A phenylalanine on a helix, with acidic side chains nearby and a loop bearing leucine, serine and valine as its neighbour, marks the site addressed here. The target is an ABC transporter substrate-binding protein from Glutamicibacter, and the binder is an 82-residue helical miniprotein.

Target sequence: MVLLGEALGKKEAAEQTVASYEARAAAVGKEILEKKPETTYSLLRFAGEDTARLYATDSFIGEIMVDMNIPRPKDAPDTTESIFVPLSPEEILKADAEVIFQSTWAPEGAEGDASRAQEQKFTSNPLWEKLEGEVMQVDDSVFLSSVSLQGANEVITQVAEHFEVDPQLP

Starting binder: HPPPSPKEIIALIKAALRRYFFQGKEYVVEALRAEGNPFLDEVASKLEGPLDQDQAFDIFKKAGEDPEHKDVFVEFLQKLVQ

This is the structural model for those sequences.
Amino acid sequence: MVLLGEALGKKEAAEQTVASYEARAAAVGKEILEKKPETTYSLLRFAGEDTARLYATDSFIGEIMVDMNIPRPKDAPDTTESIFVPLSPEEILKADAEVIFQSTWAPEGAEGDASRAQEQKFTSNPLWEKLEGEVMQVDDSVFLSSVSLQGANEVITQVAEHFEVDPQLP
Amino acid sequence: HPPPSPKEIIALIKAALRRYFFQGKEYVVEALRAEGNPFLDEVASKLEGPLDQDQAFDIFKKAGEDPEHKDVFVEFLQKLVQ
Repeated sequence: MVLLGEALGKKEAAEQTVASYEARAAAVGKEILEKKPETTYSLLRFAGEDTARLYATDSFIGEIMVDMNIPRPKDAPDTTESIFVPLSPEEILKADAEVIFQSTWAPEGAEGDASRAQEQKFTSNPLWEKLEGEVMQVDDSVFLSSVSLQGANEVITQVAEHFEVDPQLP
Repeated sequence: HPPPSPKEIIALIKAALRRYFFQGKEYVVEALRAEGNPFLDEVASKLEGPLDQDQAFDIFKKAGEDPEHKDVFVEFLQKLVQ
């Protein structure tokens, strides 16, 4: 009896934590779309390779944005075979969206040099200047490296702050 | 019962990553270690390090492509996502 009650209590608490996240995601997303109904997003990561990573619907960020009801552009490249689509600098307009979250994995020192060089290569290409969306640099440790429910809640907060809506802090 | 296709294995990996993303890596690591299988323990150990989501996907994908152990890993994934 006691052990069963304790196990049920822990399951109920975990389910409540997920439910609170889902409710907050939906509420913040609703305020964003009320302020700007045509909002679409993309997430672009520079991690020191020749191609940038455009994240798919089934990525960590993709799942959060689905919970916020904020869509990717209808024609954005997507995949069910991976969690991102690689883009060359010549393909960068495929990442265009109302908001383009730009994440760069660049630790201090030489380890981050390749990512900084990649970012410079992409952002100095003339096609980069033809992006119509607003580029928002985001914290790679939050958006890509901190993969957890706590991280998901922090993404909601940072997205809310970008759109200047109430983050509805738990 | 036919073995899952490569597309079905990728779908299982993505479902498992959803659990990693939203229930925490500790949930997935504990499930792997509970199997008592040395290969699955090795996968669990790789997931315990500092990781981003791309690295987690790559670990799962490589495990699902391992010619000696893919069957045990796929069976684990099927249990995890049920």

All structures here are computed, and every effect on binding is a judgment drawn from a prediction model's rating of the interface, with nothing measured.

That phenylalanine is the target's Phe60. At the start, the binder's first helix lays Phe21 against it, while the binder's Lys14 and Arg18 form salt bridges with the target's Asp58 and Glu63. The binder's fourth helix and the loop before it reach the target's Arg45, Arg53 and Tyr55. Each mutant is made from, and compared with, the best design so far, called the baseline.

## Position 23

What does tyrosine in place of Gln23 do, at a spot on the binder's first helix with no lasting target contact?

The mutant comes out far ahead in the prediction and becomes the baseline. The tyrosine rests against Ala14, Glu15 and Val18 on a target helix, and the binder's Glu30 gains a salt bridge to the target's Lys10. A broad ring probably covers this partly nonpolar patch better than a flexible, polar glutamine can.

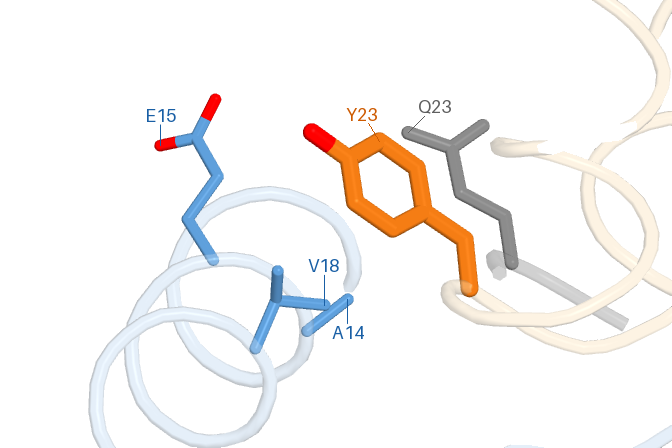
Tyrosine in place of Gln23 beside the target's Ala14, Glu15 and Val18, with the old side chain gray, the new one orange and target residues blue. Only one of the repeated predictions is pictured each time, with dashes for its possible hydrogen bonds; the description keeps to bonds found in a majority of the models.

## Position 7

The binder's Lys7, on the first helix, only grazes the target's Thr80 and Glu81. How does glutamate in its place fare?

The change is predicted to be damaging, so lysine stays. The glutamate finds no stable partner, and the binder's Lys14 loses a hydrogen bond to the backbone of the target's Ser82. Repulsion from the target's Glu81 is a plausible cause.

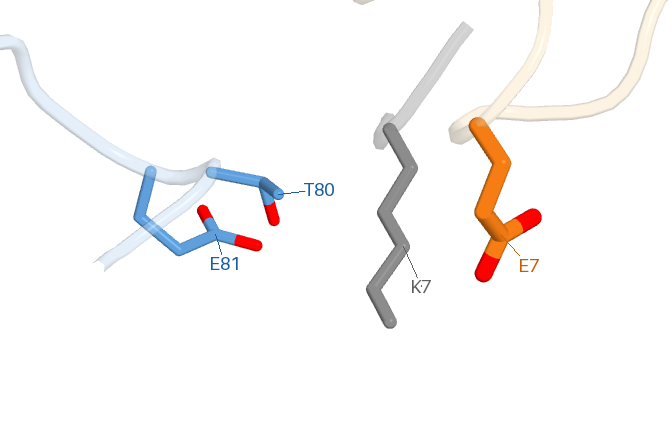
Glutamate in place of Lys7, with the target's Thr80 and Glu81.

## Positions 21, 23, 46 and 69

What follows from tyrosine in place of Phe21, arginine in place of Tyr23, glutamate in place of Lys46 and tyrosine in place of His69? The binder's Phe21 lies against the target's Phe60 and Val147, and Tyr23 covers the patch around the target's Ala14. The other two, in the third helix and a loop, make no regular contact.

This mutant is inferior by the score and is dropped. The new tyrosine at 21 keeps the old contacts, whereas the arginine only brushes the target's Ala14. Losing the ring at 23 is the likeliest cost, though the changes are not tested separately.

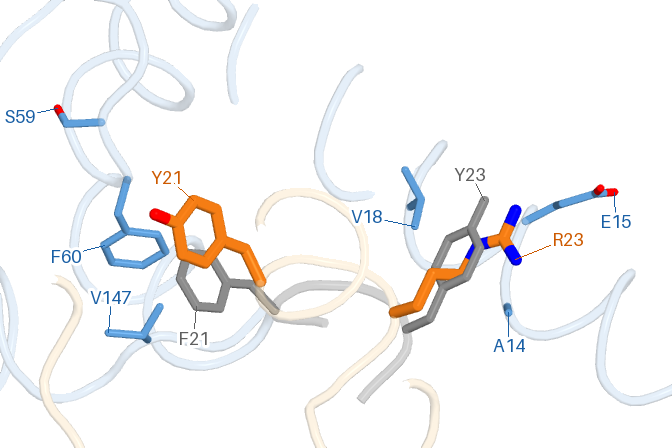
Tyrosine in place of Phe21 and arginine in place of Tyr23, with the target's Ala14, Val18, Phe60 and Val147.

## Position 52

From a binder loop, Asp52 forms a salt bridge with the target's Arg45 and leans on its Ser145. What happens with threonine in its place?

It comes out far behind in the prediction, and the baseline stands. The salt bridge is gone, and threonine hardly reaches Ser145. This small side chain seems to give up a charge pair while offering little contact in return.

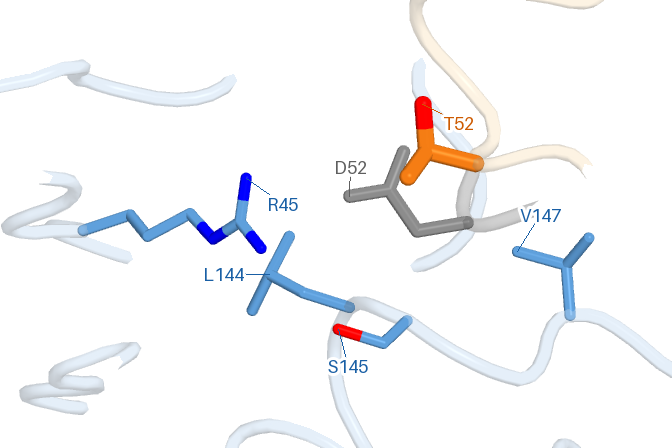
Threonine in place of Asp52, with the target's Arg45, Leu144, Ser145 and Val147.

## Positions 21, 53, 57 and 61

How does the binder respond to isoleucine in place of Phe21, along with arginine in place of Gln53, tryptophan in place of Phe57 and histidine in place of Lys61 on its fourth helix? Phe21 and Gln53 both meet the target's Phe60, and Gln53 also hydrogen-bonds to the target backbone around Leu144. Phe57 sits on the target's Ser82 and Ile83, and Lys61 skims its Glu81.

The combination is predicted to be damaging and is not kept. Isoleucine still meets Phe60 but lacks the former backbone hydrogen bond to the target's Leu149. The arginine turns to the target's Asp58 and Ser59, the tryptophan only grazes Glu81, and the histidine holds no contact. Several established contacts thus disappear together, and no single change can be blamed.

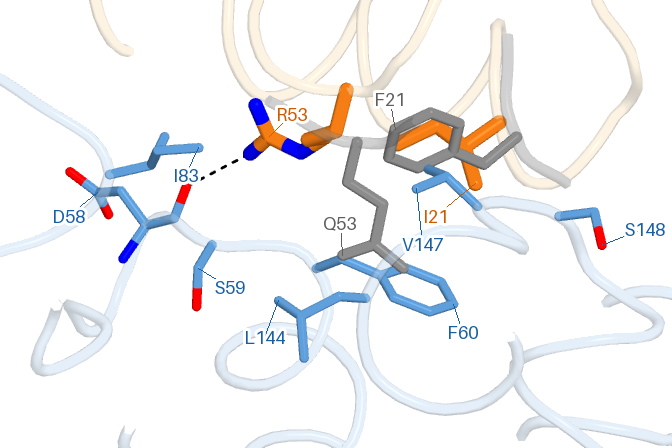
Arginine in place of Gln53 and isoleucine in place of Phe21, with the target's Asp58, Ser59, Phe60, Leu144 and Val147.

## Position 17

The binder's Leu17, on the first helix, has no consistent target partner. What does arginine in its place do?

The mutant is superior by the score and becomes the baseline. The arginine makes only glancing contact with the target's Asp58, while contacts elsewhere are both gained and lost. Attraction to this acidic area may be responsible, but the contacts alone do not settle it.

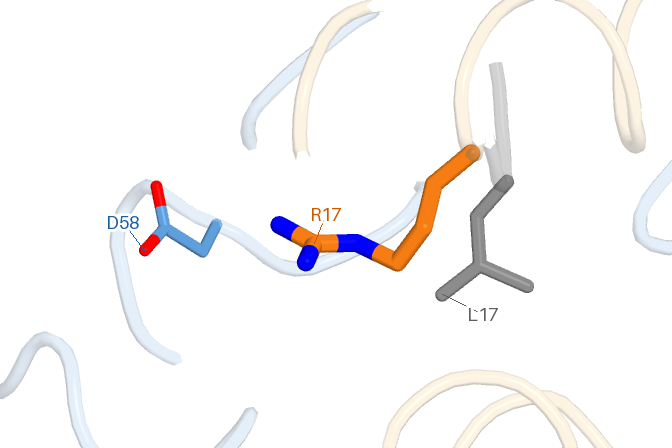
Arginine in place of Leu17, with the target's Asp58.

## Positions 21, 53, 56 and 80

What comes of methionine in place of Phe21, alanine in place of Gln53, isoleucine in place of Ala56 and phenylalanine in place of Leu80? In this baseline the binder's Phe21 touches the target's Val147, and Gln53 hydrogen-bonds to the target backbone at Phe60 and Leu144. Ala56 and Leu80, on the binder's fourth and fifth helices, have no settled contacts.

Together the changes are predicted to be advantageous, and all are carried forward. The binder shifts on the target, and methionine settles among the target's Tyr21, Phe60, Ser148 and Ala152. Alanine sits against Phe60, isoleucine reaches Val147, and the new phenylalanine stays out of the interface. The binder's Arg17 now engages the target's Ser59 and Phe60. Redistributing bulk may allow a closer fit, but the credit belongs to the group.

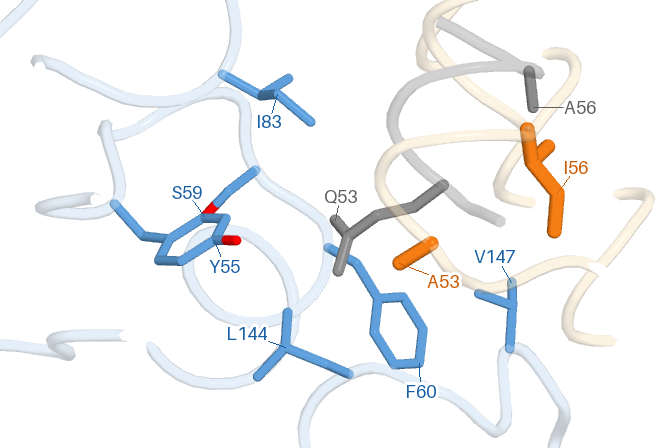
Alanine in place of Gln53 and isoleucine in place of Ala56, with the target's Phe60, Ile83, Leu144 and Val147.

## Positions 9, 17, 49 and 72

The binder's Arg17 now pairs with the target's Glu63, lies along its Phe60 and hydrogen-bonds to its backbone at Asp58 and Ser59. What is the effect of leucine in its place, together with valine in place of Ile9, lysine in place of Gly49 and alanine in place of Val72, all three outside the interface?

The mutant comes out behind in the prediction and is set aside. None of the new residues holds a target contact. Leucine can supply neither the charge nor the side-chain hydrogen bonds of arginine, which probably explains the result, although the other changes may contribute.

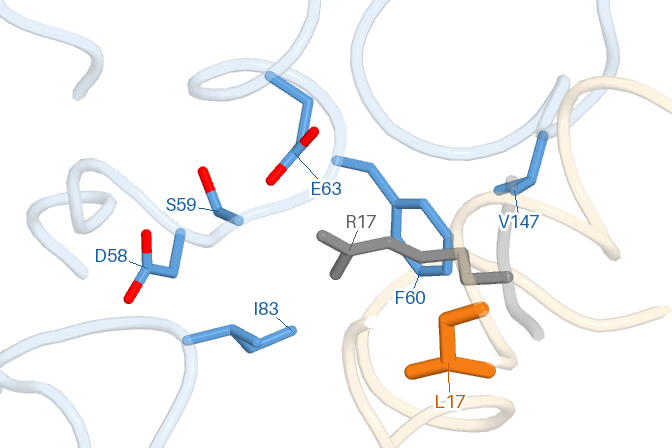
Leucine in place of Arg17, with the target's Asp58, Ser59, Phe60 and Glu63.

## Charge at position 17

What about glutamate in place of Arg17 alone, reversing the charge that faces the target's Asp58 and Glu63?

This is inferior by the score, so arginine remains. Glutamate keeps none of its contacts, and the binder's Ala53 parts from the target's Phe60. An acid is likely repelled here, and it cannot donate hydrogen bonds to backbone carbonyls.

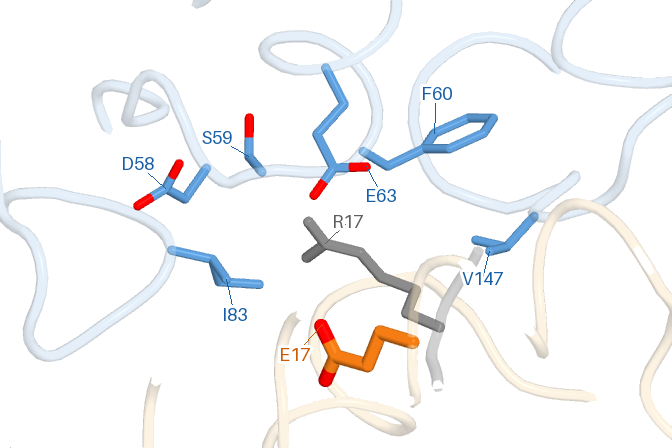
Glutamate in place of Arg17, with the target's Asp58, Ser59, Phe60 and Glu63.

## Positions 18, 51 and 57

How do aspartate in place of Arg18, methionine in place of Leu51 and tyrosine in place of Phe57 fare? On the binder's first helix, Arg18 forms salt bridges with the target's Glu22 and Asp67. The loop residue Leu51 brushes the target's Ser145, and Phe57 rests on its Ser82 and Ile83.

The set is predicted to be severely damaging, and the baseline is unchanged. Methionine and tyrosine reproduce the old contacts, but aspartate loses the salt bridges and sits near the target's Glu63, which is also negative. Exchanging attraction for repulsion is the probable cause, though that change is not isolated.

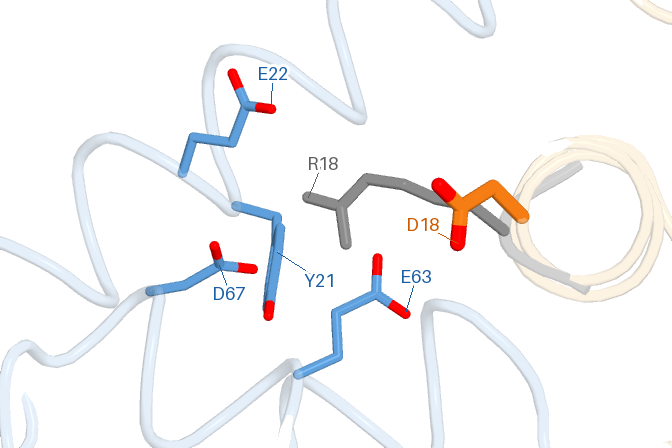
Aspartate in place of Arg18, with the target's Tyr21, Glu22, Glu63 and Asp67.

## Positions 20, 52 and 76

What results from methionine in place of Tyr20, isoleucine in place of Asp52 and tryptophan in place of Phe76? The binder's Tyr20 touches the target's Val147 from the first helix, Asp52 still pairs with the target's Arg45, and Phe76 on the fifth helix has no target partner.

The mutant comes out ahead in the prediction, and all three changes enter the baseline. Methionine keeps the Val147 contact, and tryptophan stays clear of the target. Isoleucine gives up the salt bridge but nestles against the target's Leu144 and Ser145, while the backbone of the binder's Leu51 gains a hydrogen bond to the target's Ser146. The charge pair therefore appears replaceable. Isoleucine may provide nonpolar contact that the smaller threonine cannot, although its companions could account for the gain.

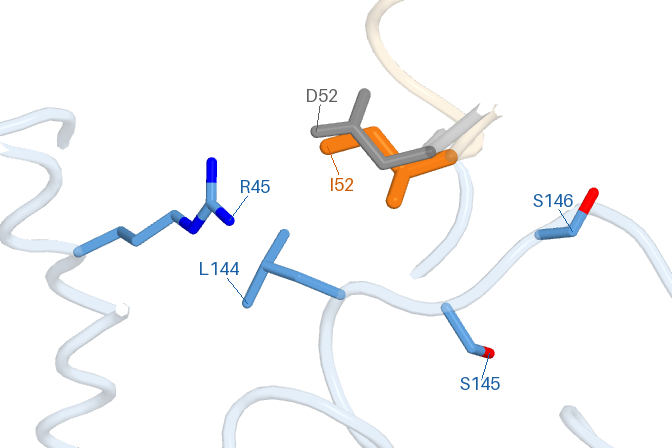
Isoleucine in place of Asp52, with the target's Arg45, Leu144, Ser145 and Ser146.

## Position 22

The binder's Phe22, on the first helix, fits against the target's Val18, Tyr21 and Leu149. What does valine in its place do?

The change is predicted to be damaging and is discarded. The binder shifts, and valine touches the target's Ala14 and Leu149 but misses Val18 and Tyr21. It is probably too short to span the surface the ring covers.

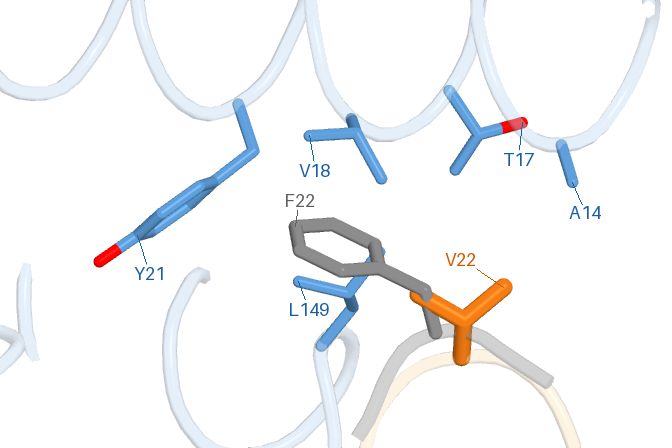
Valine in place of Phe22, with the target's Ala14, Val18, Tyr21 and Leu149.

## Position 7 again

What happens with isoleucine in place of Lys7, which at this stage just skims the target's Thr80?

It is predicted to be tolerated, scoring about level, and the baseline keeps lysine. Isoleucine touches Thr80 just as lightly. The positive charge seems dispensable, which suggests that the earlier glutamate suffers from adding a negative one.

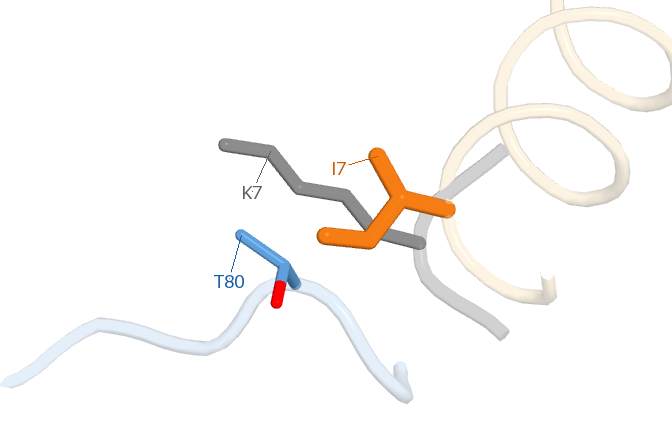
Isoleucine in place of Lys7, with the target's Thr80.

## Position 54

On the binder's fourth helix, Asp54 forms a salt bridge with the target's Arg53, hydrogen-bonds to its Tyr55 and touches its Ile83. How does asparagine in its place fare?

The mutant is far inferior by the score, and aspartate stays. Asparagine loses the salt bridge and the hydrogen bond, leaving faint contact with the target's Ile83, Leu144 and Val147. Since the two side chains are nearly the same size, the charged carboxylate is probably what matters.

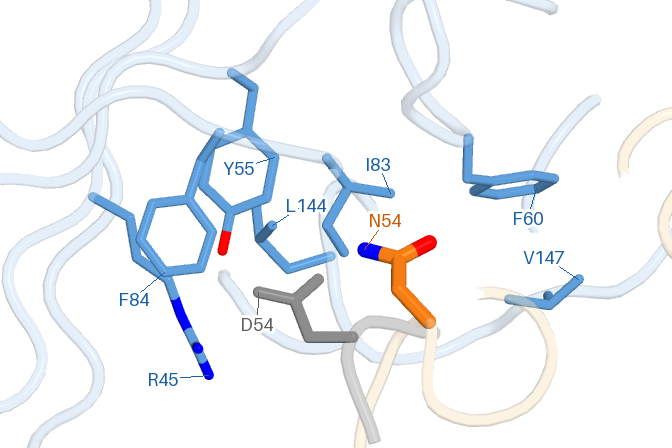
Asparagine in place of Asp54, with the target's Arg45, Tyr55, Ile83, Leu144 and Val147.

## Position 23 again

By now the binder's Tyr23 makes only light contact with the target's Ala14. What does phenylalanine in its place do?

It comes out about even in the prediction, so tyrosine is retained. The phenylalanine ring lies against Ala14, suggesting that the hydroxyl adds little.

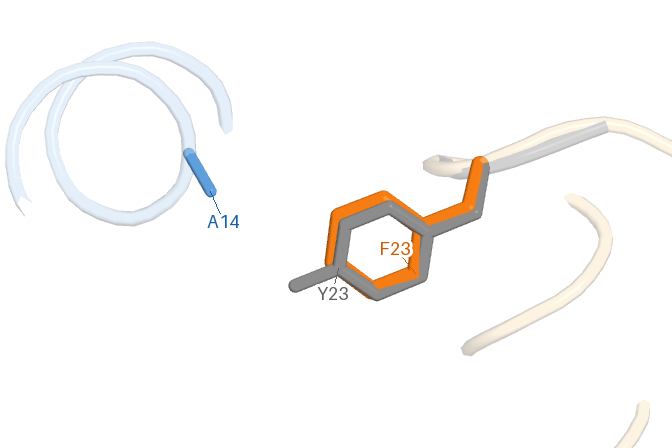
Phenylalanine in place of Tyr23, with the target's Ala14.

## What the predictions favor

The best design is the mutant that introduces Met20, Ile52 and Trp76, and it also carries the earlier Arg17, Met21, Tyr23, Ala53, Ile56 and Phe80. It comes out far ahead of the starting binder in the prediction, with a confidently modelled interface.

Final binder: HPPPSPKEIIALIKAARRRMMFYGKEYVVEALRAEGNPFLDEVASKLEGPLIADQIFDIFKKAGEDPEHKDVFVEWLQKFVQ

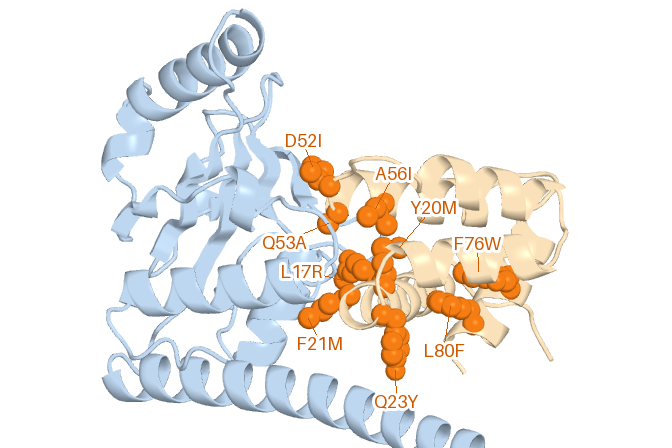
The whole final complex, with the target pale blue, the binder pale orange and side chains that differ from the start as orange spheres.

The predictions favor a binder that matches two oppositely charged areas of the target. Lys14, Arg17 and Arg18 on the binder's first helix supply positive charge to the target's Asp58, Glu63, Glu22 and Asp67. On the fourth helix, Asp54 offers a carboxylate to the target's Arg53 and Tyr55.

Elsewhere they favor mostly nonpolar side chains: a large ring at binder position 22, either tyrosine or phenylalanine at 23, and Phe57 against the target's Ser82 and Ile83. The binder's Met20, Met21, Ile52, Ala53 and Ile56 cover the target's Phe60 and the stretch from Leu144 to Leu149, though their support comes only from combined changes. The binder's Trp76 and Phe80 have no demonstrated role.

The predictions argue against acids at binder positions 7, 17 and probably 18, and against a neutral amide at 54. They also disfavor shrinking the ring at 22 to valine, or giving up the salt bridge at 52 with no nonpolar contact to replace it.